# Designing a minibinder against an Ohr family peroxiredoxin

The target is an Ohr family peroxiredoxin from *Telmatocola sphagniphila*; the sequence shown may be one domain of it. Ohr proteins are known for detoxifying organic hydroperoxides. The binder is a 66-residue minibinder with three helices and a long loop between the second and third.

Target sequence: MIAQKYENGFDPMESRKSSPIRTRKEVLYTARVVTTCGREGASRSSDGRLDVKYSRPESGGIGTNPEQLFAACWSASFEGAMAIIARKMKITIPEELAIEAEVDLCSSDKGFFLQARLNISLPDLDHKVALTLVNAAHLNCPYSKAVKGNVGVEINLV

Starting binder: MTPEQVKAKILALYDRLFADPSPEEKKEIIDQLEPLQIRMMEMGVSGWVNPDGLGYNRQKFLERLQ

Backbone model:
Amino acid sequence: MIAQKYENGFDPMESRKSSPIRTRKEVLYTARVVTTCGREGASRSSDGRLDVKYSRPESGGIGTNPEQLFAACWSASFEGAMAIIARKMKITIPEELAIEAEVDLCSSDKGFFLQARLNISLPDLDHKVALTLVNAAHLNCPYSKAVKGNVGVEINLV
Amino acid sequence: MTPEQVKAKILALYDRLFADPSPEEKKEIIDQLEPLQIRMMEMGVSGWVNPDGLGYNRQKFLERLQ
């Protein structure tokens, strides 16, 4: 029973290997964040590094919102994945790299959902190399993996 | 080919790319990856890079960065 849940449903090592005695998973870091009062409230991390206030976009307040935070964390993680891939490819990422993440909060008769676009500029990098780099980064980025199959995402090489 | 078959070919090429190939083999692998990755996007598979920035106006993109 439990071994079948490893499939989440896609880790062939755990589903086709013997018992989980040989674990291949390691937790590298755990962030702890407390949030109160929702979209007009605040979030604080246990170590104080994250301390933000929220405002609804239409309210005139100066707080951020969950969609901006999602865009920020995804784009930061994506650039990290690009750096790892570039090292493996033995290429240098242009200093003028720019990533714009757009996150839509959407509504339908089925409720709320997200969609997104990652717009990536890699000036002066060969086009085929840039395509190779960005697709590999998307395959390896933890946030891209987290949204796979749930959030419609366009990735544009601009 | 199915999206799964195309993806499998892409992943195999990435495995070779990351196994420290010669500069000549690296170029060949990157050249082979391009049409497969474009094919994934053309089949409508979410999350594959659109290489054209696509009707996407680079000037509008740069303006939003300002």

The site poses a mixed chemical problem. Its center is greasy, with Leu131, Val134, Leu139 and Ile155 of the target exposed, but lysines surround it: Lys88, Lys90, Lys128 and Lys148. Alongside runs a target strand, Val153 to Leu157, whose backbone can form hydrogen bonds. A binder therefore has to cover apolar surface, live with positive charge and satisfy polar backbone, all at once.

In the starting model, binder helices 1 and 2 lay over the target's helical surface, the loop from Ser46 to Gly53 ran along the strand, and helix 3 reached toward Glu100, Asn119 and Val158 of the target. Everything below, structures and outcomes alike, was computed by a structure prediction model, not measured, and real binding may differ.

## 1. L33V

The first candidate carried the swap L33V, in helix 2 of the binder. It was predicted to bind more weakly than the starting design, which remained the running best. Leu33 had only grazed the target's Thr132, and with Val33 the model no longer settled on a trustworthy placement for the binder. Valine is smaller, so a loss of apolar bulk may have contributed, but so slight a contact explains little.

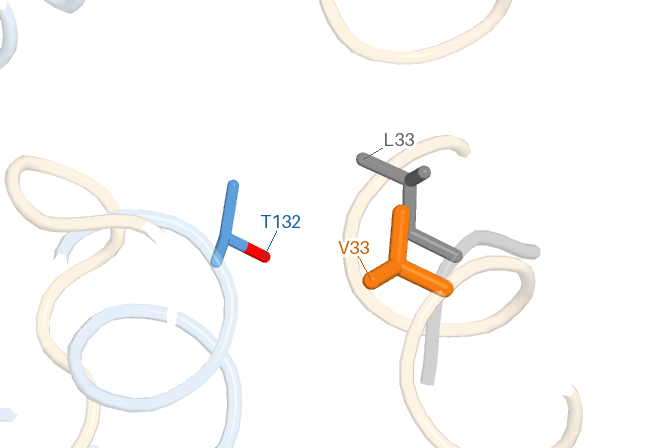
L33V in close-up, with the old side chain in gray, the new one in orange and the target's Thr132 in blue. Each close-up shows one of several predicted models, with close polar atoms joined by dashes; only those that persist from model to model count as bonds in the text.

## 2. Y56H

Next came Y56H, near the start of helix 3. This candidate was a better predicted binder and became the running best. Tyr56 had hydrogen-bonded to the target's Glu100 and Asn119 and packed on Asn119 and Val158; His56 made no lasting contact. Arg58 also lost its hydrogen bond to Ser121, and Phe61 its packing on Ala98. In exchange, the binder's Leu54 now packed on Asn119, Asn156 and Val158. That new apolar contact may have more than repaid the losses.

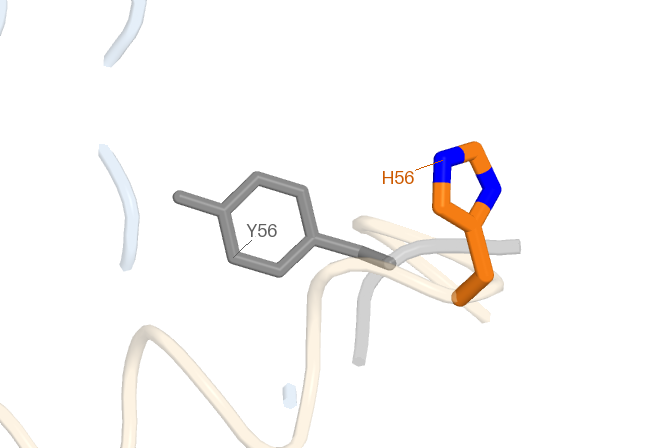
Y56H in close-up, with no target residue near enough to be drawn.

## 3. I38T

The swap here was I38T, in helix 2. The prediction was essentially unchanged, and the running best stayed in place. Ile38 had lightly touched the target's Leu131, and Thr38 did the same. The salt bridge between the binder's Glu34 and Lys128 disappeared from the model, without a visible penalty. Threonine is more polar than isoleucine but similarly branched, which may be enough for so marginal a contact.

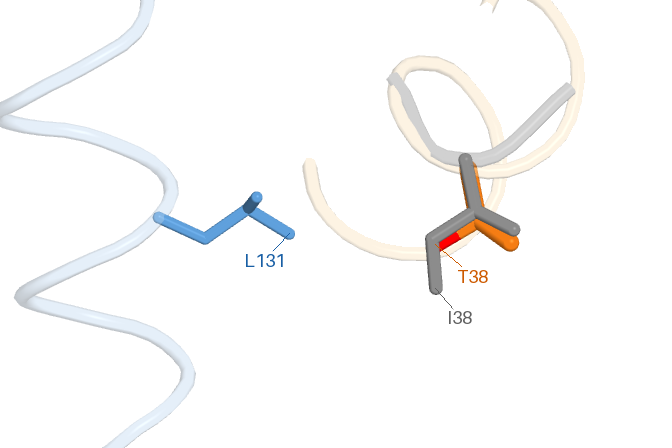
I38T in close-up, with the target's Leu131.

## 4. I38L

At the same position, I38L gave a poorer predicted binder, so Ile38 was kept. Leu38 lost even the light touch on the target's Leu131. Leucine is as greasy as isoleucine, so greasiness alone cannot account for the result. Its different shape may fit less well here, an inference that also agrees with the neutral result for threonine.

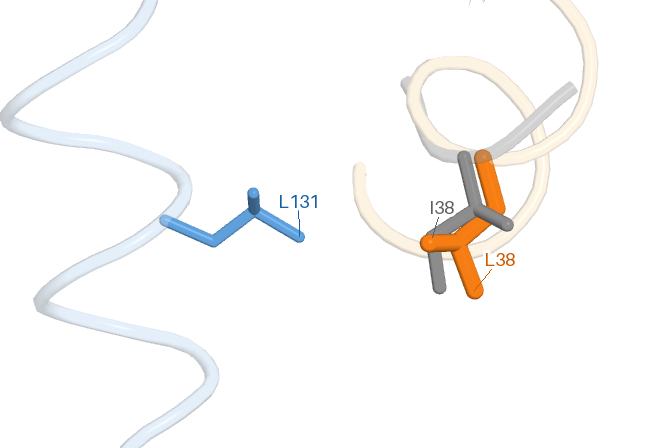
I38L in close-up, with the target's Leu131.

## 5. Q37R

Q37R, also in helix 2, was predicted to bind much more weakly, and the running best did not change. Gln37 had hydrogen-bonded to the target's Asn135 and packed against it. With Arg37, the model could not place the binder with any confidence. Arginine is longer and positively charged, and may sit poorly on a surface that already carries lysines.

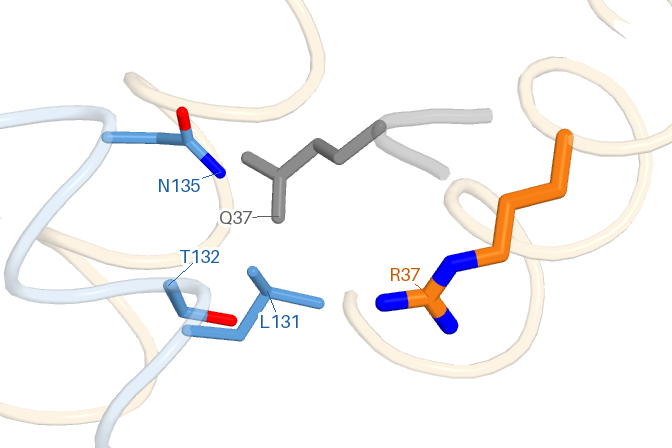
Q37R in close-up, with the target's Leu131, Thr132 and Asn135.

## 6. N50H

This candidate tested N50H, in the loop beside the target strand. It was a poorer predicted binder and was set aside. Asn50 had paired backbone to backbone with both Ile155 and Leu157 of the target. His50 kept the pairing with Ile155 but lost the one with Leu157, while its side chain packed on Glu154. Elsewhere, Leu54 lost its packing on Asn119 and Leu65 its packing on Ala98. The bulkier ring may have disturbed a closely fitted loop.

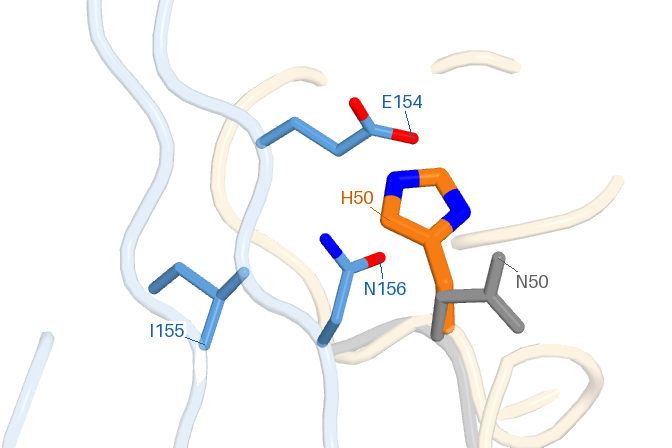
N50H in close-up, with the target's Glu154, Ile155 and Asn156.

## 7. G47H

G47H, in the same loop, was predicted to bind far more weakly than the running best, which was retained. Gly47 had formed a backbone-to-backbone hydrogen bond with the target's Val153. With His47, no dependable pose emerged. Glycine has no side chain, so the likeliest problem is the sheer bulk of histidine where the loop runs close to the target.

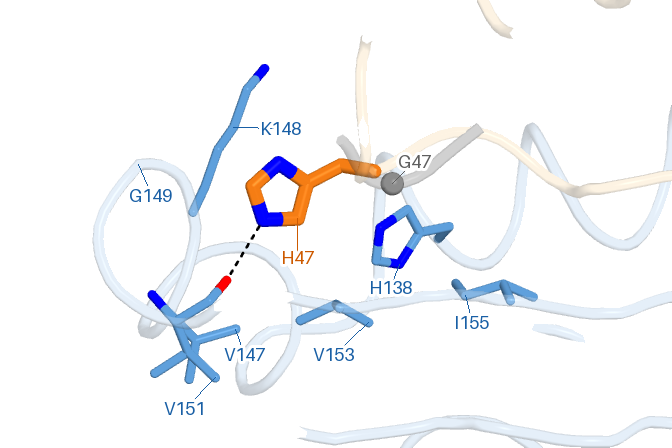
G47H in close-up, with nearby target residues including Lys148, Val151 and Val153.

## 8. S46D

One residue earlier in the loop, S46D was predicted to bind more tightly and became the running best, joining Y56H. The side chain of Ser46 had hydrogen-bonded to the backbone of the target's Val153. Asp46 kept that bond and also packed on Gly152. Aspartate is a little larger than serine, and the extra reach may have helped.

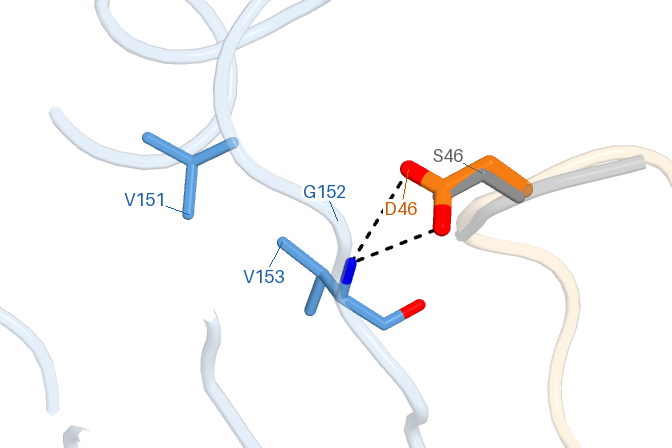
S46D in close-up, with the target's Val151, Gly152 and Val153.

## 9. Y14F

Y14F, in helix 1, removed a single hydroxyl group. The result was a better predicted binder, and Phe14 was carried forward. Tyr14 had hydrogen-bonded through its side chain to the backbone of Thr132 and Ala136, and had packed on Thr132, Ala136 and Leu139. Phe14 gave up those bonds but still packed on Ala136 and Leu139. Phe18 gained packing on Met89, and Gln37 gained packing on Leu131 and a hydrogen bond to Thr132, while Glu34 lost its packing on Leu131. A purely apolar ring may suit this greasy patch better than one with a polar group to satisfy.

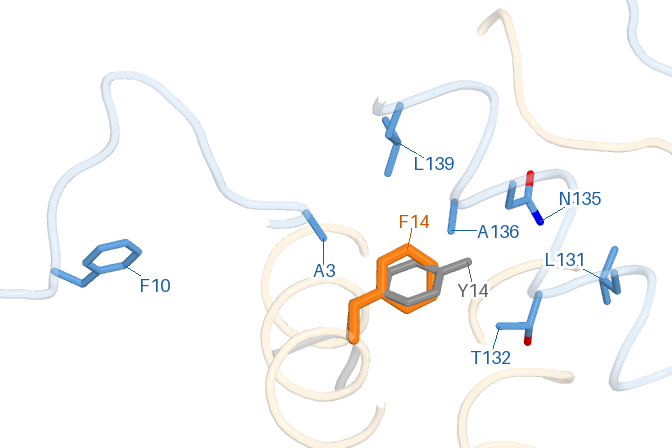
Y14F in close-up, with target residues including Thr132, Ala136 and Leu139.

## 10. R39K

R39K, in helix 2, made no real difference to the prediction, and the running best stood. Neither Arg39 nor Lys39 made steady contact with the target, and the swap preserved the positive charge. The backbone pairing between the binder's Gly53 and Leu157 was missing from this model, yet the overall prediction did not suffer.

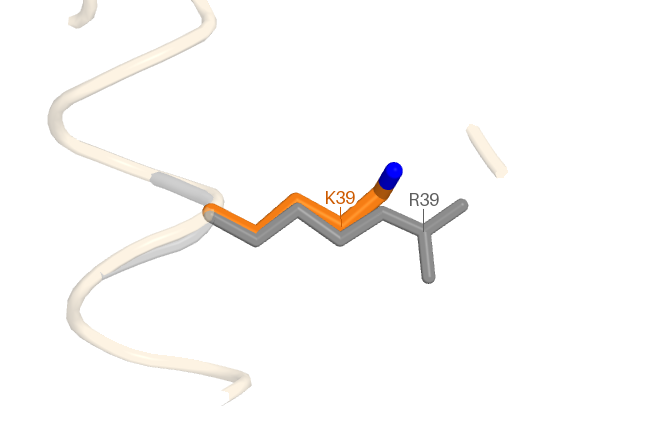
R39K in close-up, with no target residue near enough to be drawn.

## 11. N57S

N57S, in helix 3, likewise left the prediction about where it was, so Asn57 stayed. Neither side chain held any steady contact with the target. Exchanging one small polar residue for another away from the interface would be expected to matter little.

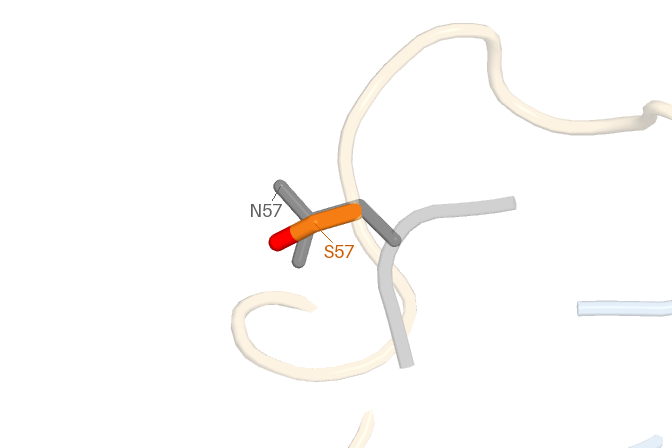
N57S in close-up, with no target residue near enough to be drawn.

## 12. G53S

G53S, in the loop, was predicted to bind far more weakly, and Gly53 was retained. Ser53 actually gained contacts: it packed on the target's Asn156, and its side chain hydrogen-bonded to the backbone of Leu157. What vanished was the backbone-to-backbone pairing with Leu157, from both Gly53 and Asn50. Leu54 also moved its packing from Asn119 and Val158 to Leu157. Even a small side chain may push this stretch of loop out of place.

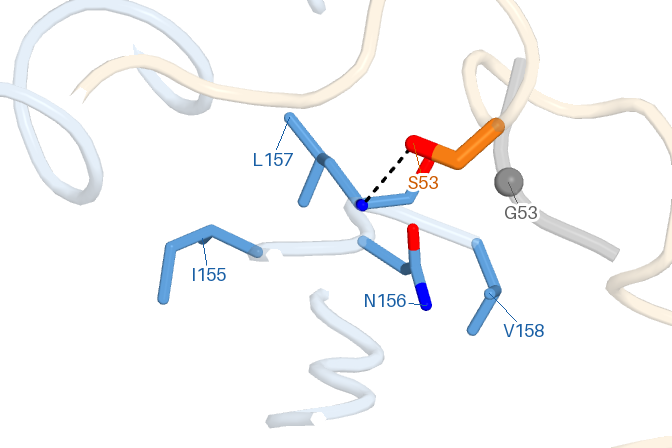
G53S in close-up, with the target's Ile155, Asn156, Leu157 and Val158.

## 13. M41Y and F61H

This candidate combined two swaps, M41Y in helix 2 and F61H in helix 3. Together they were predicted to bind more tightly, and both entered the running best. Residue 41 made no steady contact before or after. Phe61 had packed on Ala98, Glu100, Asn119, Ser121 and Val158 of the target, whereas His61 held none of them. The one gain was a hydrogen bond from Asn50 to Asn156. These contacts do not explain the improvement, and the two swaps were never separated, so neither can be credited alone.

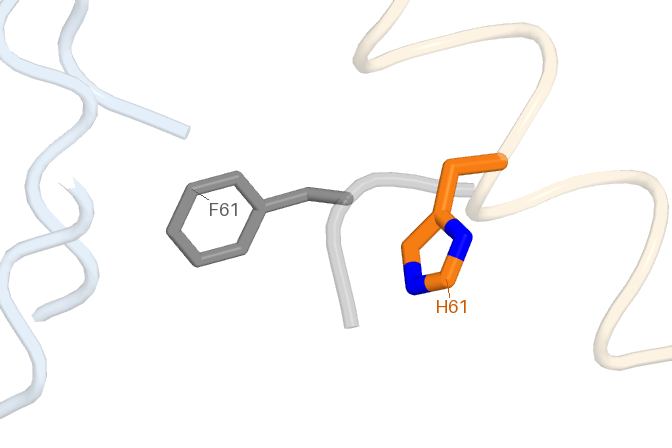
F61H in close-up, with no target residue near enough to be drawn.

## 14. E24K

E24K, at the start of helix 2, reversed a charge. The prediction held level, and the running best was unchanged. Neither Glu24 nor Lys24 touched the target steadily, which probably explains why the reversal mattered so little. Arg58 lost its packing on Val158, again without visible cost.

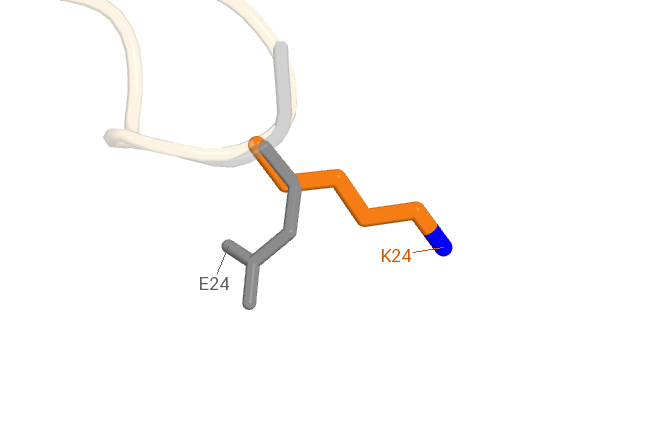
E24K in close-up, with no target residue near enough to be drawn.

## 15. R39K and N57S

Two swaps seen earlier, R39K and N57S, were now made together on the newer running best. The candidate came out on a par with it and was not adopted. Both positions again lacked steady contacts. Arg58 lost its packing on Val158, and Arg64 came close to the target's Arg117, a pairing of like charges. Neither change shifted the prediction noticeably.

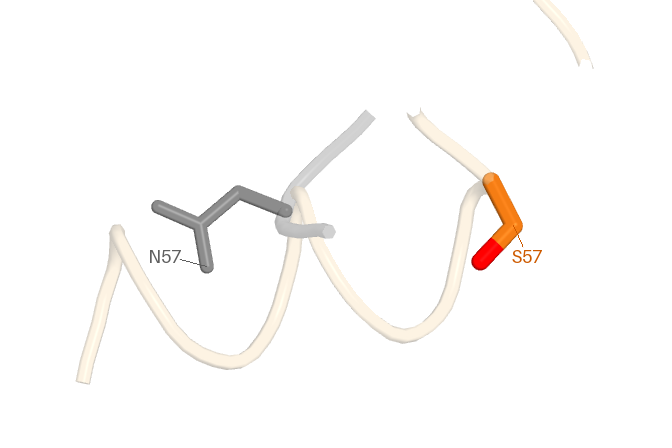
N57S in close-up, from the candidate that also carried R39K, with no target residue near enough to be drawn.

## 16. N50P

N50P returned to the loop position beside the strand. It was a poorer predicted binder, so Asn50 remained. Asn50 had paired with the backbone of Ile155 and Leu157, and had hydrogen-bonded to and packed on Asn156. Pro50 kept only faint touches on Leu131, Ile155 and Asn156. Proline's side chain cannot hydrogen-bond and its ring stiffens the backbone, so it is a doubtful replacement where both had been in use.

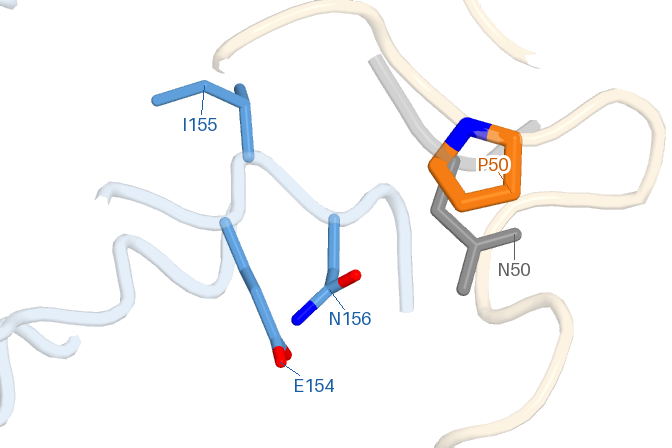
N50P in close-up, with the target's Glu154, Ile155 and Asn156.

## 17. R58K

R58K, in helix 3, scarcely moved the prediction, and Arg58 stayed. Both side chains packed on the target's Val158. Lysine is also long and positively charged, so it plausibly does the same modest job.

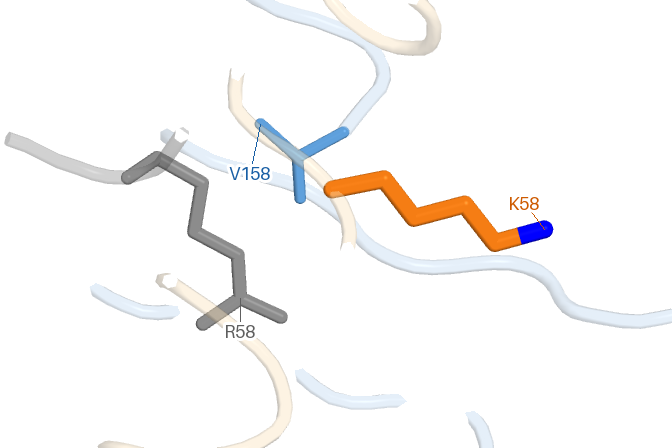
R58K in close-up, with the target's Val158.

## 18. L17N

L17N, in helix 1, was predicted to bind far more weakly, and the running best kept Leu17. Leu17 had packed on the target's Met89, while Asn17 only brushed Lys88, Met89 and Thr132. Ile30 gained packing on Thr132, but Arg58 lost its own on Val158. A polar side chain is probably a poor partner for the greasy Met89.

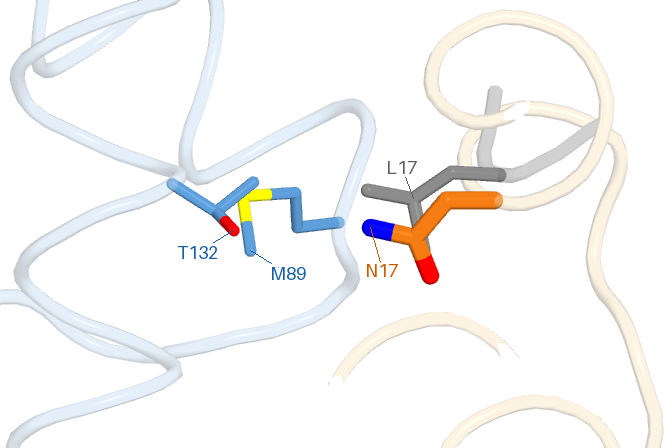
L17N in close-up, with the target's Met89 and Thr132.

## The final design

The overall best was the candidate carrying Y14F, M41Y, S46D, Y56H and F61H. It was a far better predicted binder than the starting design, with a confidently modelled interface.

Final binder: MTPEQVKAKILALFDRLFADPSPEEKKEIIDQLEPLQIRMYEMGVDGWVNPDGLGHNRQKHLERLQ

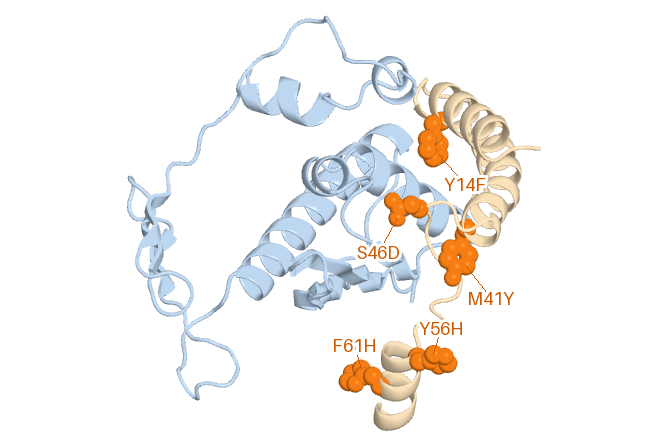
The whole final complex, with the target in pale blue, the binder in pale orange and the side chains that differ from the start as orange spheres.

## What this target wants from a binder

The predictions favor an apolar face on helix 1. Phe14 packs on Thr132, Ala136 and Leu139, and Leu17 on Met89. Phenylalanine was preferred to tyrosine at 14, and asparagine at 17 was strongly disfavored.

On helix 2, they favor an uncharged polar residue at 37, where glutamine meets Leu131, Thr132 and Asn135 and arginine fared badly. Leucine at 33 was preferred to valine. At 38, isoleucine and threonine were equivalent, and leucine was worse. Asp31 and Glu34 form salt bridges with Lys128, and Asp20 with Lys90. These acids suit the lysines, but none was swapped, so their importance remains untested.

The loop calls for the most restraint. Glycine is favored at 47 and 53, where the side chains tried were heavily penalized. Asparagine is favored at 50, where it pairs with the strand; histidine and proline were both poorer. Aspartate was preferred to serine at 46, although it has no steady contact in the final model, so the reason is uncertain.

Helix 3 seems less demanding. Histidine beat tyrosine at 56, and lysine matched arginine at 58. Histidine at 61 was accepted only alongside tyrosine at 41, so the value of each is unresolved. Positions 24, 39 and 57 tolerated the swaps tried and look like poor places to seek large gains. Above all, the predictions advise against trading apolar contacts on helix 1 for polar ones, or crowding the loop where it follows the strand.